A binder for this site on glutamate racemase from Actinomycetes had to satisfy two kinds of chemistry at once. Small hydrophobic side chains and exposed backbone lay among lysines and arginines, so covering the nonpolar surface meant also accommodating the positive charges around it. All structures and outcomes described here came from computation, and none was measured in a laboratory.

The target sequence was: MIVALIDSGLGLLPTAAWLRKLRPDVDLLLQLDPDGAPWGPKPEQWTIERVVAAARTSIAAGAEVIVLPCNTASVTALEQVRAEVGPEVPVIGTVPAIKPAAAACRRVAVWATAATTASRYQAELIEKFGGDAEVVGVACHGLADAIDRGDLTAATDAIARAAAQTPAGTEGVVLGCTHYPLVVDAIVAALPAGVRLFDSAQAVAAQTIRKMEGLGRPTTGEGVVRVLNSGRPGTLPPSAAAYEPGRILGAQP

The starting minibinder was: SEEEAFESLNRIGDKMEELKGEDLEPQFFYAKVLGAPTNEERKKIVEEIIAEAEESKEEASEEDKELYEELLEELEEYLEALSQ

Co-folded model of the target and the binder:
Amino acid sequence: MIVALIDSGLGLLPTAAWLRKLRPDVDLLLQLDPDGAPWGPKPEQWTIERVVAAARTSIAAGAEVIVLPCNTASVTALEQVRAEVGPEVPVIGTVPAIKPAAAACRRVAVWATAATTASRYQAELIEKFGGDAEVVGVACHGLADAIDRGDLTAATDAIARAAAQTPAGTEGVVLGCTHYPLVVDAIVAALPAGVRLFDSAQAVAAQTIRKMEGLGRPTTGEGVVRVLNSGRPGTLPPSAAAYEPGRILGAQP
Amino acid sequence: SEEEAFESLNRIGDKMEELKGEDLEPQFFYAKVLGAPTNEERKKIVEEIIAEAEESKEEASEEDKELYEELLEELEEYLEALSQ
């Protein structure tokens, strides 16, 4: 079975690594978009068109399940991708783990891109799933871009600024961008001891496996990892090697 | 076993999606239970979800009450698997 993961950059790596760990026999099609990246500052309709085109290319390449391990793409393009590929192809989006964090913590910060932090979508998620917790957004300027470049110095500096803007007494931090799990050790180091991190990558992988098995046909494959860069066959960018998931997935035939 | 626990998680996800008609609730459930730092916290989380599902069942339509009963059976099975 071929599972496609679609993101502008390296934000697909945490979920792809979980899928590889849980089902090493499944074939992965990693779709990056270096020609269109970054998606965050682009008009919403422009991003939708890029994601839908990547989904169409994935189907043409034999994908049977589509994963959007990108908060931006999941918010803006999920319904259009589902309409494009039809009801027989599962499309799995990602949602920031606000509800789990709010259930476990009284004071929660959601680390996300500036665009996501300012979005109506995140405000609605906080209202709907924040419960009795105090939930605040923290805009992590430049962090996703630094991660995509493999610039660990710039990433550490961005993390330090995000940590400084995180309210005192915060008990939990939601990783509201799919890039951030790639630098989780640096994030832990920048926050007070005992602050818990919440991400969605493992949950998205588990949901993907559930949807694969719900298709009622064999889910086994050859364990191949393929990469498309804006629709062109290739390899992961050199910056992926800065992260263990990138080294693992990049070593696959 | 861990394999049996994971198969329970799949069945729970299916029932939550059937009840809610959307992908958000299964994903939040997986994030809660798979993200728990200890097995003791995981059991406590599952017990809280069971209590919430029982309360929701009491307010549910006759159509949905059977789905909640099935969800509760799967949640109890998962809780038992965590206790082994």

Below, residues numbered 82 or higher belong to the target, and lower numbers to the binder unless stated. The binder's second helix laid Gln27, Phe28, Tyr30 and Ala31 across the target's Val95, Pro100 and Ala203, while its first helix faced Arg210. Each round made several replacements in the template, the best design up to that point, and was judged against it.

On the matter of E17P, F28Y and K32Q, the first round, predicted binding suffered greatly. In the first helix, Glu17 had formed salt bridges with the target's Arg210 and Lys211, whereas proline hardly reached Arg210 and may also have strained the helix. Tyr28 kept the phenylalanine's contacts, adding Ala97 and a hydrogen bond to the Pro96 backbone. Gln32 retained Pro100 but lost Lys99. The starting design remained the template.

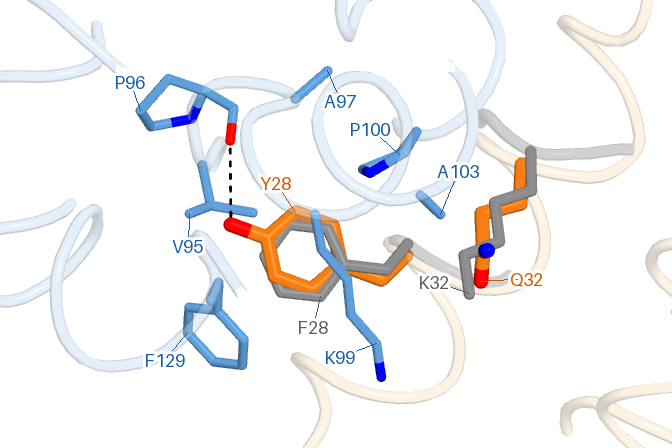
F28Y and K32Q near Pro96, Lys99 and Pro100, with old side chains in gray, new ones in orange and target residues in blue. Throughout, dashed lines are the polar contacts of just the one model drawn; some don't hold up in repeat predictions, and the text doesn't count them.

With D14P and A31Q, the binder likely ranked far below the template. Proline removed Asp14's salt bridge to Arg210 and put another poor helix former in the first helix. Ala31 had simply rested on Pro100; glutamine reached further, hydrogen bonding to Ser200 and the Val95 backbone. Meanwhile Gln27 lost Ala203 and Val204, and Tyr30 lost its bond to Arg210, suggesting that the larger side chain displaced its neighbors.

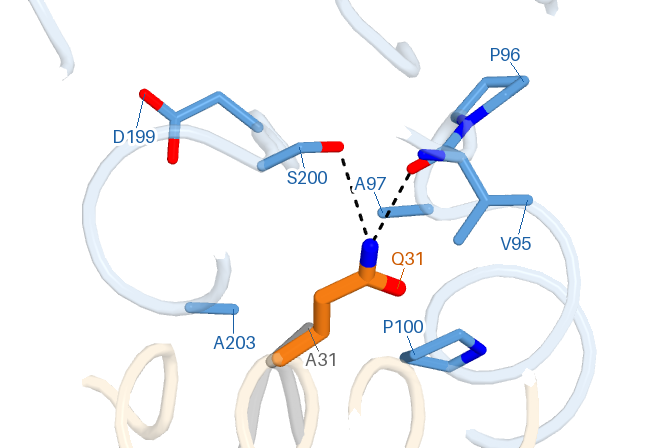
A31Q beside the target's Val95, Pro100 and Ser200.

My guess was that the next pair, E17D and E25P, weakened binding severely. Glu17 had paired with Arg210 and Lys211, and Glu25, early in the second helix, with Lys99. The variant could not be placed on the target with confidence, so there were no reliable new contacts to interpret. Shortening one acid and removing another may have loosened both attachments.

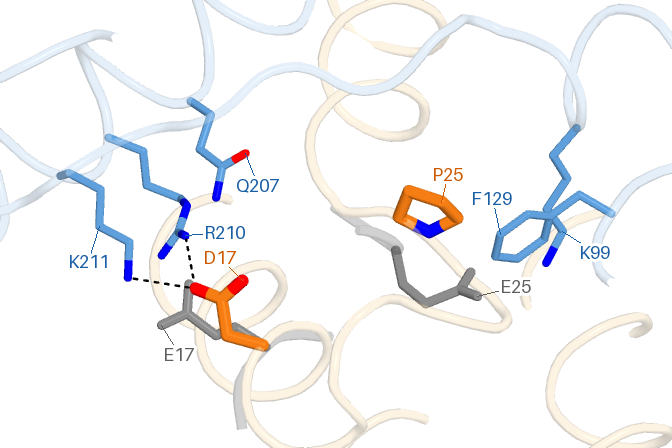
E17D and E25P with the target's Lys99, Arg210 and Lys211.

In this model, E22H, Q27T and L34S appeared to leave the binder much worse at binding the target. Gln27 had hydrogen bonded to Gln207 and the backbone of Gly93 and Val95. Threonine made none of those bonds and also lost its packing against Val204, perhaps for lack of reach. Ser34 still met Gln202, as leucine had. In the loop, Glu22 had only grazed Lys128, and histidine found no lasting partner.

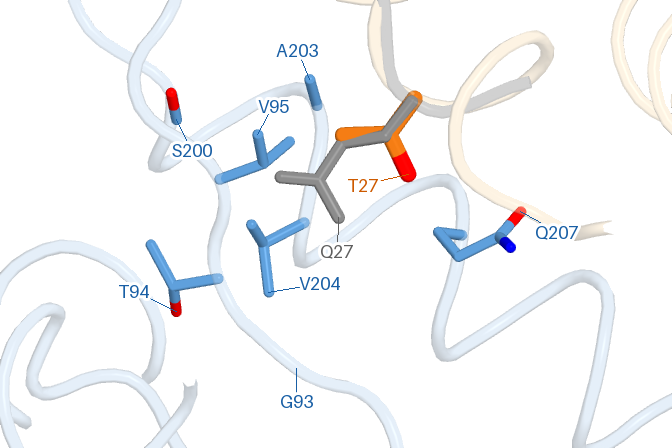
Q27T among the target's Gly93, Val95, Val204 and Gln207.

When N10D, L34K and P37D were introduced, the predicted complex was far weaker, and its arrangement was too uncertain to read. Asn10 had hydrogen bonded to the target's Glu213, which an aspartate could repel. Lysine in place of Leu34, next to Gln202, added positive charge facing an already basic site. Pro37, in a loop, had only brushed Arg196.

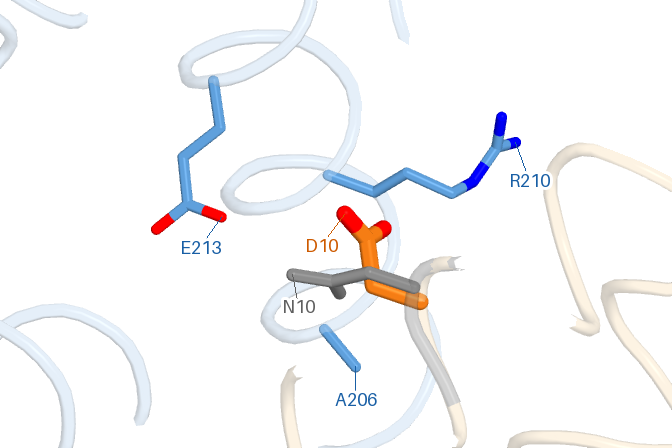
N10D near the target's Arg210 and Glu213, with the variant overlaid on the earlier design's pose.

On the matter of L24E and K32M, predicted binding improved. Leu24, in the loop before the second helix, had lain against Val95 and Phe129. Glutamate kept Phe129 and gained a salt bridge to Lys128. Met32 kept the lysine's contact with Pro100 without holding a positive charge beside Lys99. Glu22 also paired with Arg82, although the binder's Lys20 came close to Lys99. A better charge match was a plausible explanation, and both replacements entered the template.

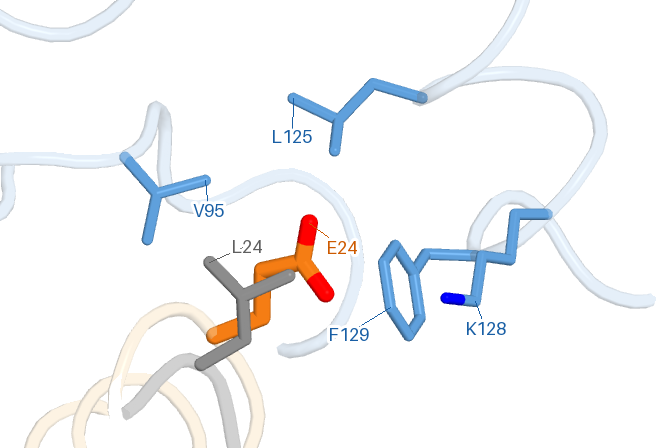
L24E beside the target's Val95, Lys128 and Phe129.

With F6I, N10D and A31M, the binder's predicted standing fell far below that of the new template. Ile6 extended phenylalanine's contact with Ile209 to Ala206 and the target's Leu22, and Met31 spread from Pro100 onto Val95 and Ala97. However, the binder shifted on the target, Asp10 lacked the bond to Glu213, and Glu22 left Arg82. As with glutamine, extra bulk at position 31 may have disturbed the seating of the helix.

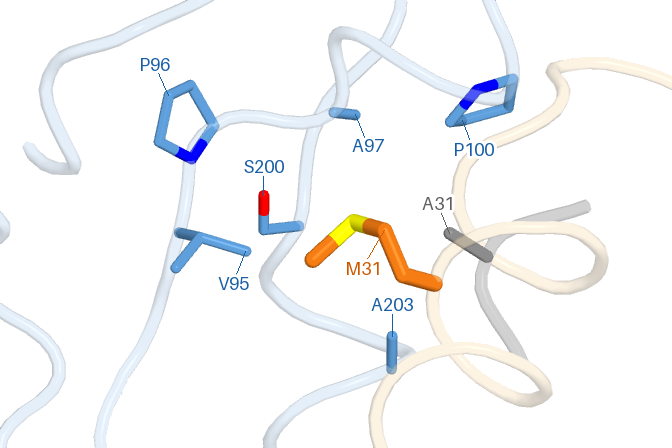
A31M against the target's Val95, Ala97 and Pro100.

My reading of the prediction was that G13A, Q27I and T38S strengthened binding. Gly13 had scarcely met Arg210, whereas alanine packed against it and probably steadied the first helix. Ile27 gave up all of glutamine's hydrogen bonds but lay against Val95, Val204 and Gln207. Those bonds were therefore dispensable, as was Asn10's to Glu213, which also disappeared. Isoleucine may have filled this nonpolar spot better than the smaller, polar threonine. Neither residue at loop position 38 held the target. All three replacements were carried forward.

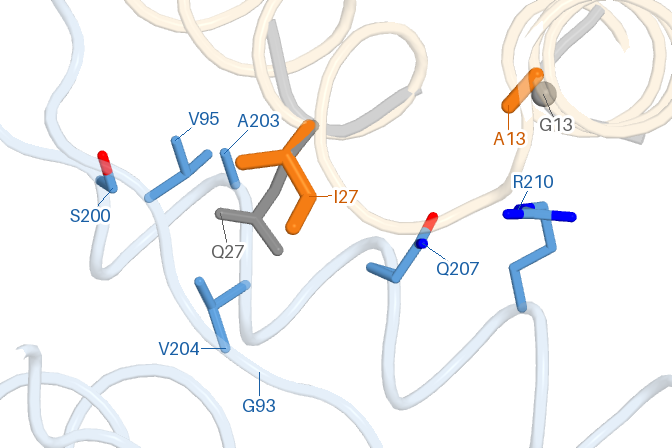
Q27I and G13A with the target's Val95, Val204, Gln207 and Arg210.

In this model, E17D and Y30F appeared to make the binder worse at engaging the target. Asp17 preserved both salt bridges, to Arg210 and Lys211. Phe30 still covered Ala203, Ala206 and Gln207, but could only lean on Arg210, where tyrosine had made a hydrogen bond. The missing hydroxyl may have mattered, though the shorter acid could also have contributed, and Glu22 lost its backbone hydrogen bond with Gln207.

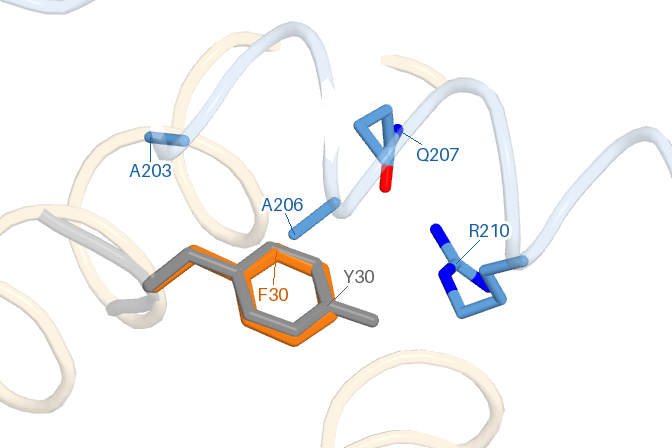
Y30F beside the target's Ala203, Ala206, Gln207 and Arg210.

When N10Y and F28I were introduced, the modelled complex was much weaker. Tyr10 added Ile209 to the existing contact with Arg210. Phe28 had spanned Val95, Ala97, Lys99, Pro100 and Phe129, but isoleucine reached only Lys99 and Phe129. A branched aliphatic group seemed unable to cover the same surface as a flat ring.

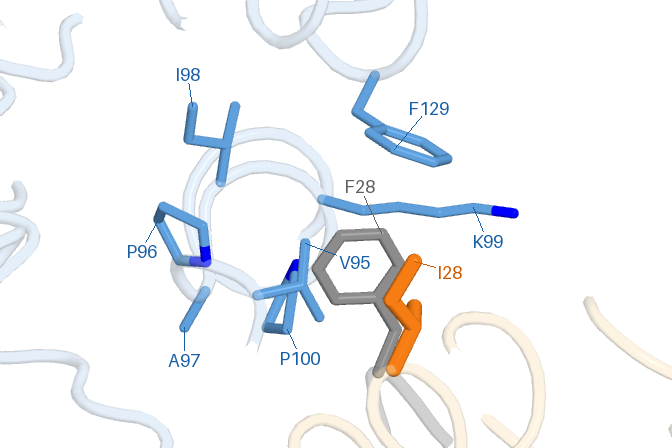
F28I near the target's Val95, Lys99, Pro100 and Phe129.

As for D14E, E17K and E22F, predicted binding suffered heavily. Glu14 maintained the salt bridge to Arg210. Lys17, however, lost the acid's pairing with Arg210 and Lys211 and presented a like charge to them. Glu22 had by now engaged Arg82, Lys211 and Gln207, while phenylalanine merely skimmed Lys128. Stripping two acids from this basic rim was the likely cost.

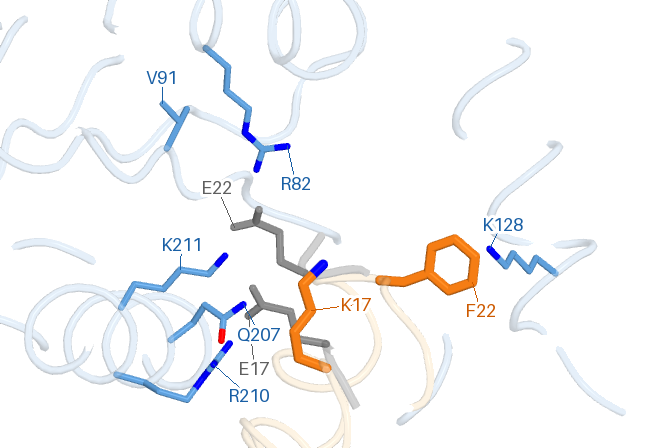
E22F and E17K with the target's Arg82, Lys128, Arg210 and Lys211.

With E24V, E25H and Y30N, the binder likely ranked below the template. Val24 touched Val95 instead of Lys128 and Phe129, and His25 exchanged the Lys99 salt bridge for packing on Phe129. Asn30 hydrogen bonded to the Ala203 backbone but no longer reached Ala206, Gln207 or Arg210. The new contacts apparently did not repay the lost charge pairs and ring.

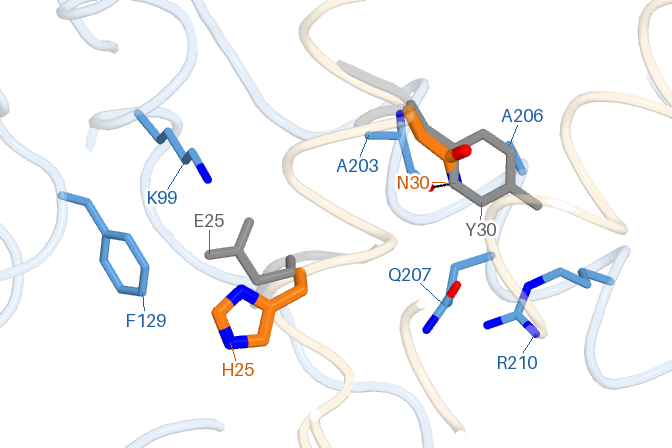
Y30N and E25H near the target's Lys99, Phe129 and Ala203.

I inferred from the model that A13N and D23L weakened binding. Asn13 lay against Arg210 just as alanine had. In the loop, Asp23 had paired with Arg82, whereas leucine made no stable contact, and neighboring Glu22 lost its bonds to Arg82, Gln207 and Lys211. The loop's acids may have worked as a group.

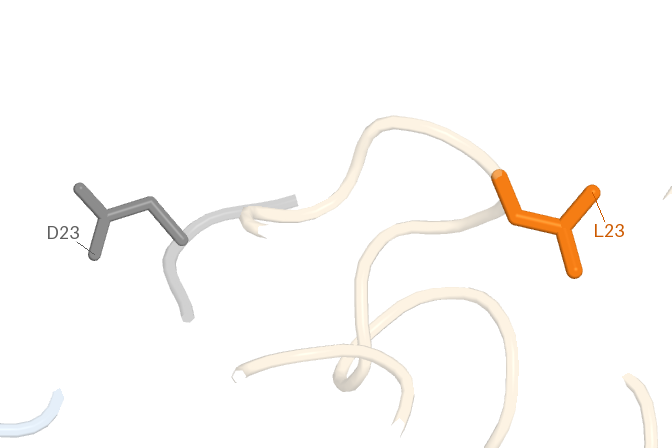
D23L, with the old binder overlaid on the new pose and no target residue near enough to draw.

In this model, F28V and L34E appeared to leave a poorer binder. Like isoleucine, Val28 kept Lys99 and Phe129 but let go of Val95, Ala97 and Pro100, again pointing to the value of the ring. Glu34 met Gln202 as leucine had, without finding a charged partner, and Glu25 lost its salt bridge to Lys99.

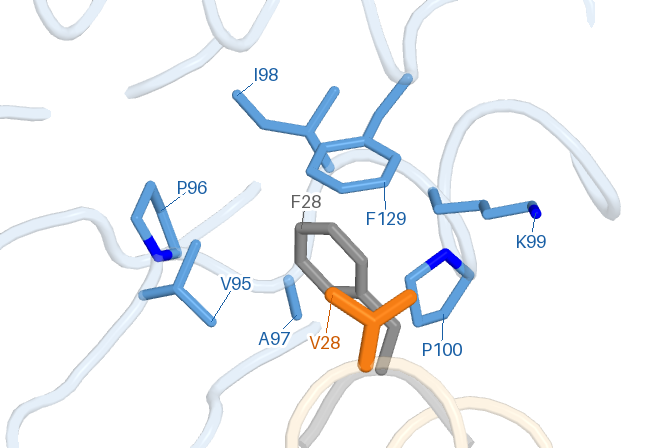
F28V beside the target's Val95, Ala97, Pro100 and Phe129.

When A13V, E24G and M32R were introduced, the computed complex was far weaker. Val13 still touched Arg210, although valine suits helices less well than alanine. Gly24 surrendered both Lys128 and Phe129. Arg32 lost methionine's hold on Pro100 and restored a positive charge near Lys99. Together, these probably undid the gains made earlier at positions 24 and 32.

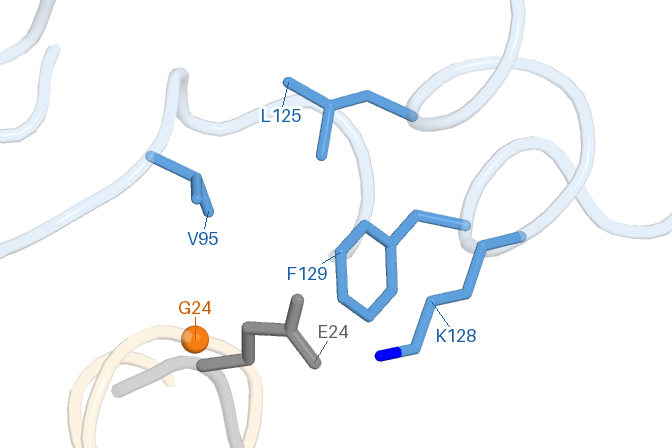
E24G near the target's Val95, Lys128 and Phe129.

On the matter of N10A, Y30L and L34S, predicted binding declined. Ala10 and Ser34 kept their predecessors' contacts with Arg210 and Gln202, respectively. Leu30 covered Ala203, Ala206 and Gln207 but could not hydrogen bond to Arg210. As with phenylalanine, nonpolar packing seemed to supply only part of what tyrosine had offered.

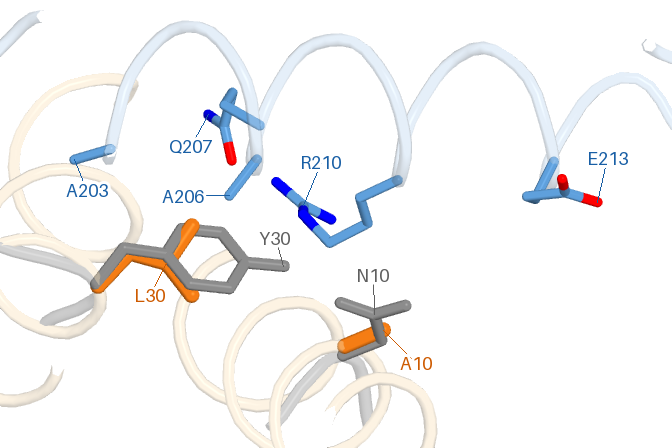
Y30L and N10A with the target's Ala203, Gln207, Arg210 and Glu213.

With A13D and E24Q, the binder was expected to rank below the template. Asp13 gained a salt bridge to Arg210, but Tyr30 lost its hydrogen bond to that arginine, possibly through competition. Gln24 stayed on Phe129 yet, being neutral, lost the salt bridge to Lys128. Adding an acid in one place did not appear to compensate for removing one elsewhere.

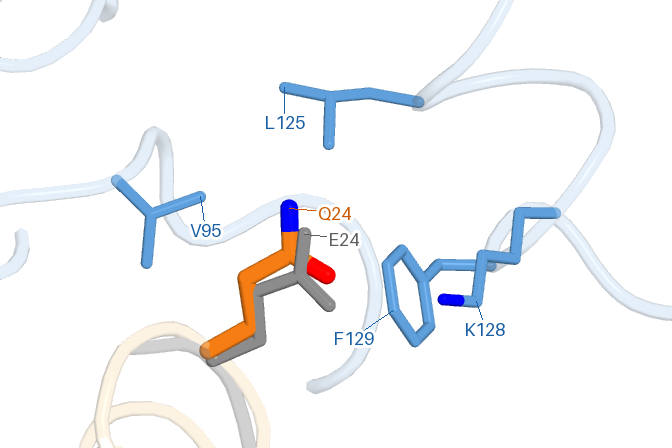
E24Q beside the target's Lys128 and Phe129.

My guess from the model was that A13V, E25Q and Y30Q weakened binding greatly. Val13 again kept alanine's contact with Arg210. Gln25 reduced the Lys99 salt bridge to a neutral hydrogen bond. Gln30 bonded to Gln207 and still touched Ala203, but lost Ala206 and Arg210. Neither amide seemed to reproduce the work of the side chain it replaced.

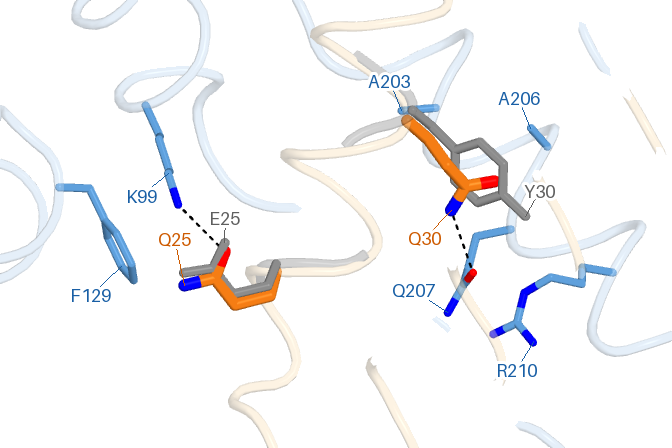
Y30Q and E25Q near the target's Lys99, Gln207 and Arg210.

The best design overall came from the eighth round and carried G13A, L24E, Q27I, K32M and T38S. It was predicted to bind better than the starting design, with a confidently modelled interface.

Its sequence was: SEEEAFESLNRIADKMEELKGEDEEPIFFYAMVLGAPSNEERKKIVEEIIAEAEESKEEASEEDKELYEELLEELEEYLEALSQ

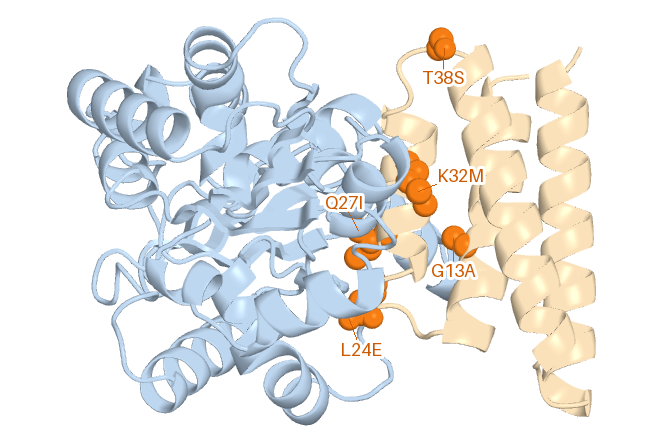
The whole final complex, with the target in pale blue, the binder in pale orange and side chains that differ from the start as orange spheres.

No replacement was tested alone, so the preferences at individual positions remained inferences. At the center, the predictions favored isoleucine at 27 against the target's Val95 and Val204, phenylalanine at 28 between Val95, Pro100 and Phe129, and tyrosine at 30, with its ring on Ala203 and Ala206 and its hydroxyl toward Arg210. They favored small alanines at 13 and 31, and neutral methionine at 32 over Pro100.

Around that center, they favored acids within reach of the target's positive charges: Asp14 and Glu17 for Arg210, Glu17 and Glu22 for Lys211, Glu22 and Asp23 for Arg82, Glu24 for Lys128, and Glu25 for Lys99. The predictions argued against prolines in the binding helices, positive charges facing the basic rim, bulk at 31, smaller side chains at 28 or 30, and new contacts bought by unseating the established ones.